Biochemist: What surface does this nanobody cover on its target, a bacterial acylphosphatase?

Structural biologist: An exposed strand, its neighbours and the adjoining helix. All structures and binding effects here are computed, not measured.

Biochemist: The target is MITRFRLHIQGKVQGVFYRKSAQIHALSLNLKGWVRNLPDGSVEAEIEGDPEACQAMIQWCRQGPPMAQIRDVAVEEIPVCGDTQFIVRK

The starting nanobody is EVQLQASGGGLVQAGGSLRLSCAASGRTFSILMIAWFRQAPGKEREFVTAIDWLGGSTSYTDSVKGRFTISRDNAKNTVYLEMNSLKPEDTAVYYCATARRWSFDEVRSGSLKYYWGQGTQVTVSS

A model of the two together, with the target as the first chain:
């Protein structure tokens, strides 16, 4: 079974290696999708894969890398898309 | 469509305890959170507590901290609200709700589109 989620991560999350760290972690969980910075200083991601792996990734996103300060993470289940990679997107 | 059913209400004396249940059924997206709200007569529905289904993180309104405990049983698709040290001010219809998109900030601010269950009456006598 494959699930997909959209994440919106707010806090001190840009300029702290969030996107690269997220990519590394998602790949370790065999997840597909993408992560990007938004103009308002937040981070947006979509993650796709096994439901338990998605759950682990969402919990990681609430922590982030050491220099990040996470204020809030919004989570939404969305339709599966069929991504084959996990990329950092502009 | 998701259906939520709150149950376990009743009449109890001040200082007493009750356990409410919220069972989810019907067609669903994955349930990512369950929140409890309450509505006293003549008042607007207010946030009580919520649980993050994934990690089990919780949030409580200040007036219930230390007295109420929210928990989950993922196998039964059910959330519980243990209410201890009940006060007459806790008298209300209690509702459970879920949302397709959520965060703890959004739950507290009331900015979510909720799917509501039927309520269960809790009455605390002095």
């Amino acid at each position: 079974m494959i699930t997909r989620f959209r994440l919106h991560i707010q806090g001190k999350v840009q300029g702290v290696f969030y996107r690269k760290s997220a990519q590394i972690h998602a790949l370790s969980l065999n997840l597909k999708g993408w992560v990007r910075n938004l103009p308002d200083g937040s981070v947006e991601a979509e993650i796709e894969g096994d439901p338990e792996a998605c759950q682990a990734m969402i919990q990681w996103c609430r922590q982030g890398p050491p220099m990040a300060q996470i204020r809030d993470v919004a989570v939404e289940e969305i339709p599966v898309c069929g991504d084959t990679q996990f990329i950092v997107r502009k | 469509e998701v259906q939520l059913q709150a149950s376990g209400g009743g009449l109890v004396q001040a200082g007493g305890s009750l356990r409410l249940s919220c069972a989810a059924s019907g067609r669903t997206f994955s349930i990512l959170m369950i929140a409890w709200f309450r509505q006293a007569p003549g008042k607007e529905r207010e946030f009580v507590t919520a649980i993050d289904w994934l990690g089990g993180s919780t949030s409580y309104t200040d007036s219930v901290k230390g007295r109420f405990t929210i928990s989950r049983d993922n196998a039964k698709n059910t959330v519980y609200l243990e209410m201890n040290s009940l006060k007459p001010e806790d008298t209300a219809v209690y509702y459970c709700a879920t949302a397709r998109r959520w965060s703890f900030d959004e739950v507290r601010s009331g900015s979510l589109k909720y799917y509501w269950g039927q309520g269960t009456q809790v009455t605390v006598s002095s």

Numbering runs sequentially along each chain, without an antibody scheme. Each variant edits the incumbent, the best binder so far. What about L to V at position 54 with S to L at position 103?

Structural biologist: Computed binding falls sharply. Originally, L54 in CDR2 rests against target Q55, and S103 in CDR3 hydrogen-bonds to target D72. Leucine cannot make that side-chain bond, but the variant has no reliable pose to confirm a cause.

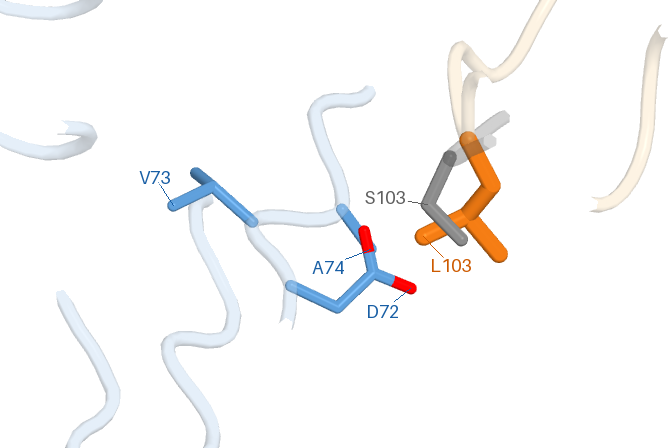
S to L at position 103 near target D72, V73 and A74, with the old side chain gray, the new orange and target residues blue. Each close-up shows one of several predicted models, with close polar atoms joined by dashes; the text counts only contacts that most of the models share.

Biochemist: And W to D at position 102 with D to Y at position 105?

Structural biologist: That underperforms badly in silico. In the incumbent, W102 pairs its backbone with target V75, and D105 lies against target D72. The variant's placement is too uncertain to show which edit matters.

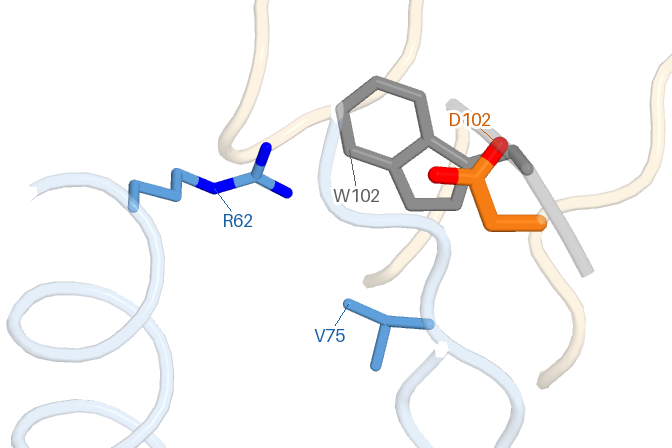
W to D at position 102, with target R62 and V75.

Biochemist: Take L to I at position 54 and G to D at position 55.

Structural biologist: Computed binding goes up, making this the incumbent. Isoleucine keeps target Q55 and also reaches I58. Aspartate forms a salt bridge with target R62, where glycine only grazed the helix. CDR1 gains contacts too, so the credit cannot be divided.

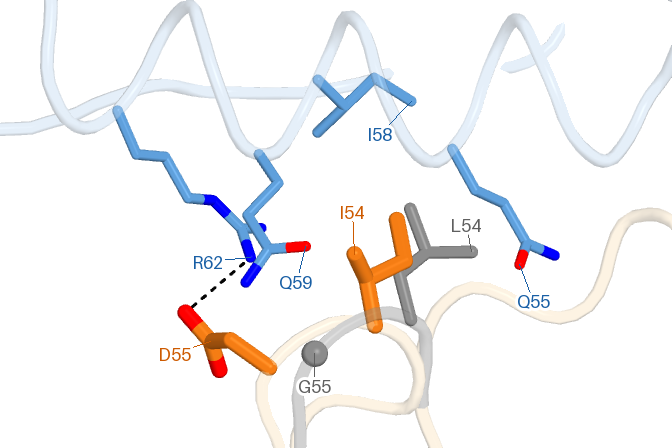
L to I at position 54 and G to D at position 55, with target Q55, I58, Q59 and R62.

Biochemist: What about F to M at position 29 and S to R at position 103?

Structural biologist: The pair is expected to hurt. In CDR1, F29 covers target M1, T3 and P51, whereas methionine misses T3. Arginine replaces the hydrogen bond to target D72 with a salt bridge, but binder D105 loses its own to target R71.

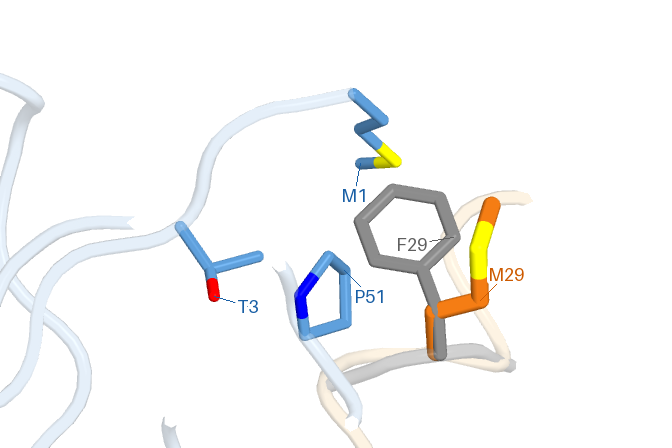
F to M at position 29, with target M1, T3 and P51.

Biochemist: Suppose we swap aromatics: W to F at position 102, F to W at position 104.

Structural biologist: This outperforms by a wide margin in silico and becomes the incumbent. F102 preserves the backbone pairing with target V75. Position 104, previously just brushing target D72, now makes a backbone hydrogen bond there. Perhaps the rearranged rings seat CDR3 better along the strand.

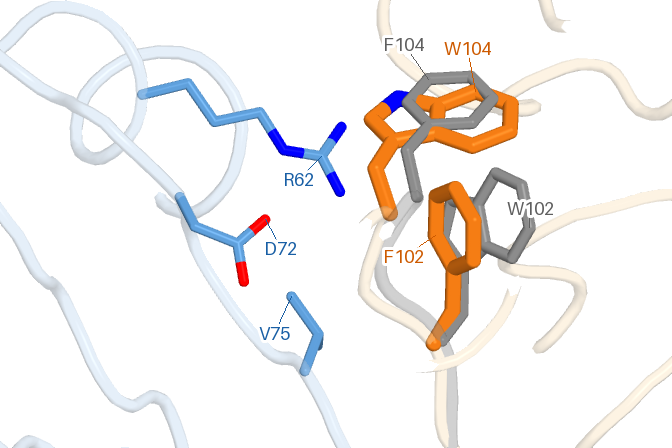
W to F at position 102 and F to W at position 104, with target R62, D72 and V75.

Biochemist: How about D to L at position 52 with D to E at position 55?

Structural biologist: Computed binding goes down. Both aspartates formed salt bridges with target R62. Glutamate keeps its bridge, but leucine can only lean on the arginine, and binder I54 slips off target I58. Losing the charge at 52 may be the cost.

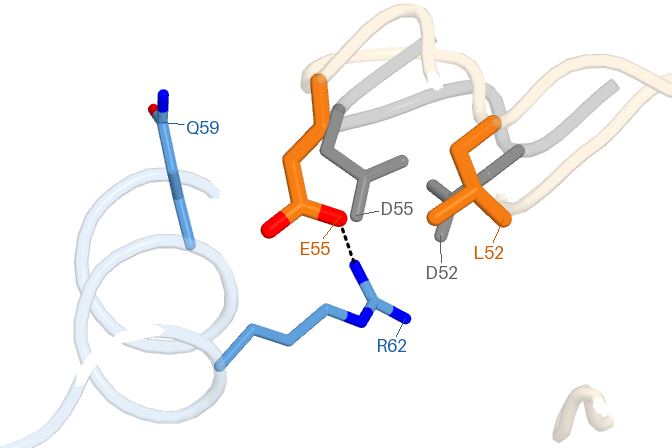
D to L at position 52 and D to E at position 55, with target Q59 and R62.

Biochemist: And R to K at position 101 with F to W at position 102?

Structural biologist: It underperforms in silico. Lysine still touches target E76 but lacks arginine's salt bridge, perhaps through shorter reach. Tryptophan keeps the backbone bond to target V75, while binder F29 loses its backbone bond to target Q55.

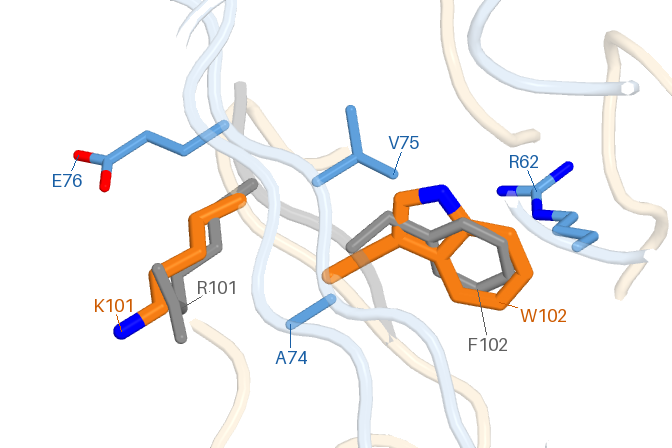
R to K at position 101 and F to W at position 102, with target R62, A74, V75 and E76.

Biochemist: Consider L to Y at position 32 and F to V at position 102.

Structural biologist: These are expected to hurt greatly. L32 in CDR1 normally nestles against target F5 and V75, the valine that F102 pairs with. Both edits could disturb that hydrophobic patch, though no dependable pose emerges.

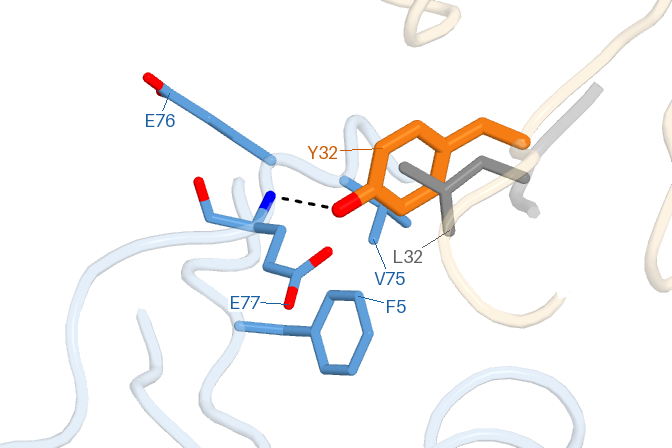
L to Y at position 32, with target F5, V75, E76 and E77.

Biochemist: What of R to G at position 27 and S to E at position 30?

Structural biologist: Computed binding drops. Glycine forfeits the salt bridge to target E77. Glutamate touches target F5 and makes a backbone bond to E77, but brings negative charge where serine offered a neutral hydrogen bond. Binder F29 also leaves its patch.

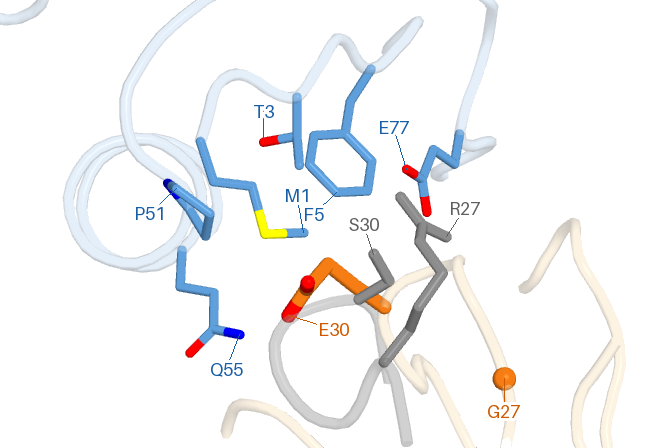
R to G at position 27 and S to E at position 30, with target F5 and E77.

Biochemist: And R to K at position 27 with I to R at position 54?

Structural biologist: That underperforms severely in silico. Lysine retains the bridge to target E77. Arginine gains one to target E52 but gives up isoleucine's contact with target I58. A long, charged side chain may fit this helix poorly.

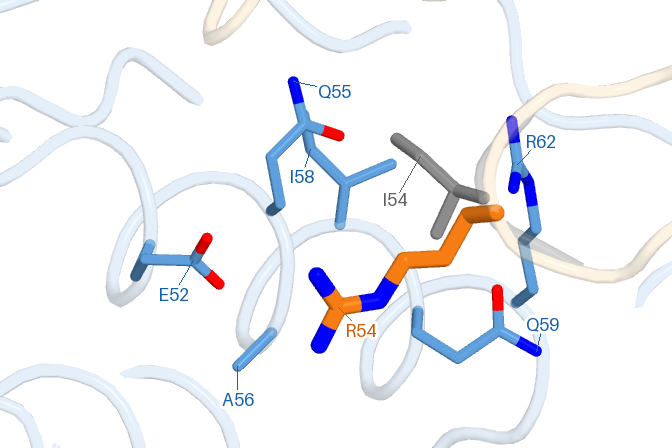
I to R at position 54, with target E52, Q55, I58 and Q59.

Biochemist: How about D to G at position 55 and D to S at position 105?

Structural biologist: Computed binding is essentially unchanged, and the incumbent stays. Salt bridges to target R62 and R71 vanish, but serine hydrogen-bonds to target D72, where aspartate faced a like charge. The effects may cancel.

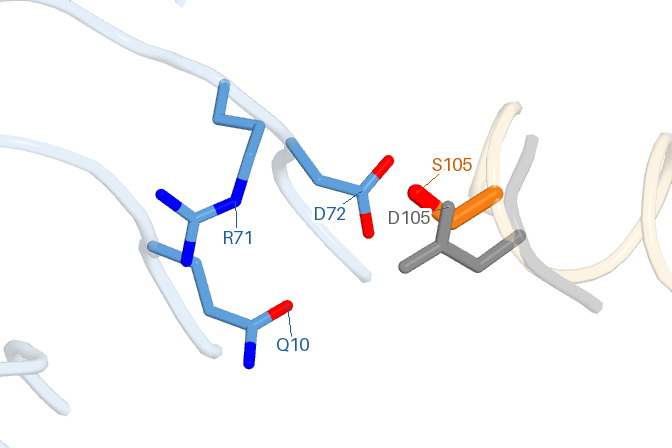
D to S at position 105, with target Q10, R71 and D72.

Biochemist: Take I to S at position 54 and D to N at position 55.

Structural biologist: These are expected to help, and both enter the incumbent. Serine still touches target I58 and Q59 and adds a hydrogen bond to R62, while asparagine gives up the salt bridge there. Binder D52 now packs against that arginine, so a smaller residue at 54 may let the loop settle.

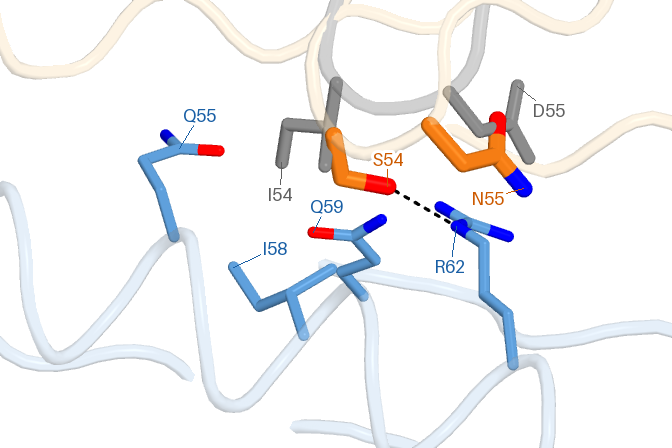
I to S at position 54 and D to N at position 55, with target I58, Q59 and R62.

Biochemist: What about N to G at position 55 with F to W at position 102?

Structural biologist: Computed binding goes far down. Glycine loses asparagine's faint contact with the helix, and binder S54 leaves target I58. Tryptophan keeps the bond to target V75. Both variants restoring it underperform, hinting that its bulk is unwelcome, though neither isolates it.

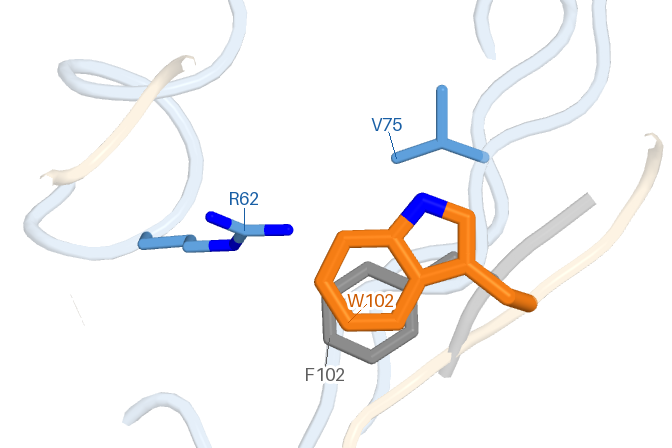
F to W at position 102, with target R62 and V75.

Biochemist: And L to Y at position 32 with R to N at position 100?

Structural biologist: In silico it underperforms heavily. Tyrosine touches target F5 and V75, as leucine did. In CDR3, asparagine preserves the backbone pairing with target E77 but loses arginine's salt bridge. That loss, or tyrosine's bulk, could be responsible.

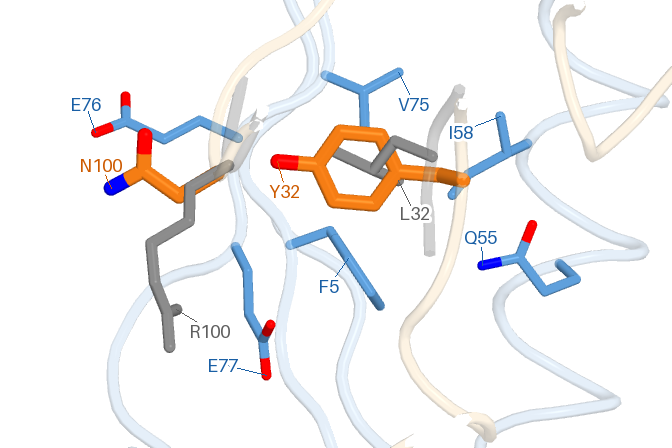
L to Y at position 32 and R to N at position 100, with target F5, V75 and E77.

Biochemist: Suppose F to L at position 29 and F to L at position 102.

Structural biologist: A large loss in binding is predicted. L29 misses target T3, as methionine did, suggesting that a flat ring covers this patch better. L102 still pairs with target V75, but binder D105 loses its backbone bond to target D72.

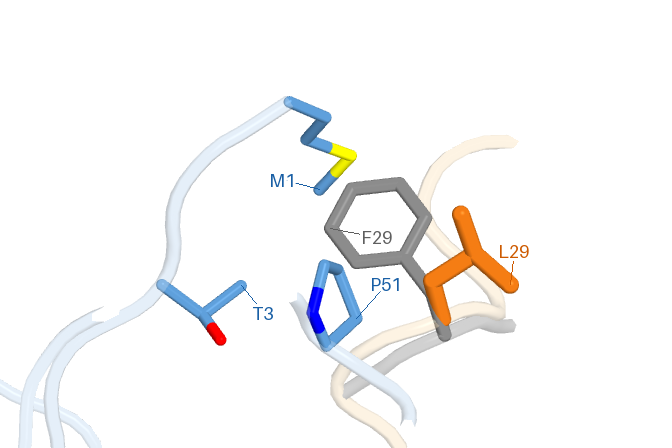
F to L at position 29, with target M1, T3 and P51.

Biochemist: What of N to I at position 55 and W to M at position 104?

Structural biologist: Computed binding declines steeply. Isoleucine presses on target Q59 and R62, which asparagine only skimmed, while binder S54 loses its packing. Methionine lacks the backbone bond to target D72, so tryptophan may help hold CDR3 in place.

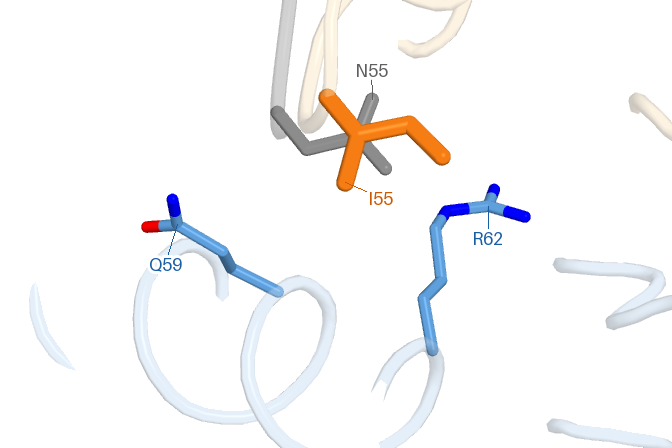
N to I at position 55, with target Q59 and R62.

Biochemist: How about L to F at position 32 with D to Q at position 105?

Structural biologist: They are expected to hurt substantially. Phenylalanine keeps target F5 and V75 and reaches I58, but binder S54 loses that same residue, possibly through crowding. Glutamine retains the backbone bond to target D72 while surrendering the salt bridge to R71.

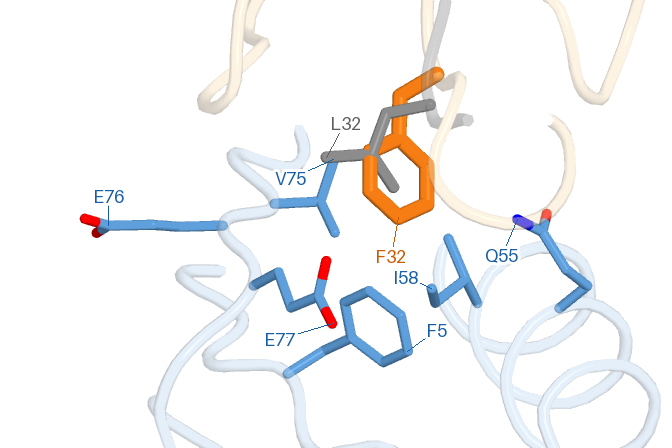
L to F at position 32, with target F5, I58 and V75.

Biochemist: And S to R at position 54 with S to I at position 103?

Structural biologist: This underperforms in silico. Arginine loses serine's contacts with target I58 and R62, again suggesting a poor fit. Isoleucine touches target D72 as well as A74, but neighbouring binder W104 loses its backbone bond to D72.

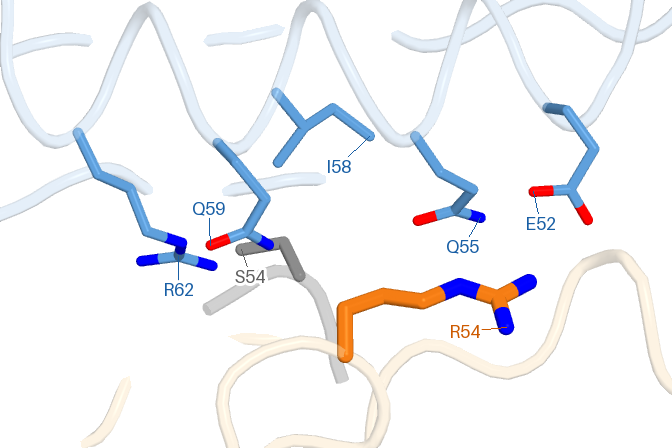
S to R at position 54, with target Q55, I58, Q59 and R62.

Biochemist: Which design comes out best?

Structural biologist: The incumbent carrying S54, N55, F102 and W104. It far outperforms the start in silico, with a confidently predicted interface: EVQLQASGGGLVQAGGSLRLSCAASGRTFSILMIAWFRQAPGKEREFVTAIDWSNGSTSYTDSVKGRFTISRDNAKNTVYLEMNSLKPEDTAVYYCATARRFSWDEVRSGSLKYYWGQGTQVTVSS

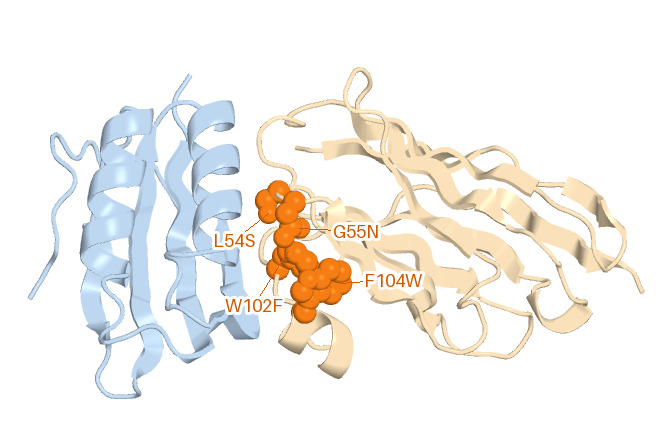
The whole final complex, target pale blue and binder pale orange, with side chains that differ from the start as orange spheres.

Biochemist: So what does this target want?

Structural biologist: The predictions favor CDR3 running along the target strand from D72 to E77, with backbone bonds from binder positions 100, 102, 104 and 105. They prefer phenylalanine at 102, tryptophan at 104 and a small serine at 103. Binder arginines at 27, 100 and 101 complement target E76 and E77.

In CDR1, they favor F29 over target M1, T3 and P51, and leucine at 32 against F5 and V75. In CDR2, they favor D52 and a small, polar S54 meeting target R62, with no charge required at 55.

They argue against aromatics at binder position 32, arginine at 54, bulk at 103 and tryptophan at 102. Because the edits come in pairs, each preference remains an inference.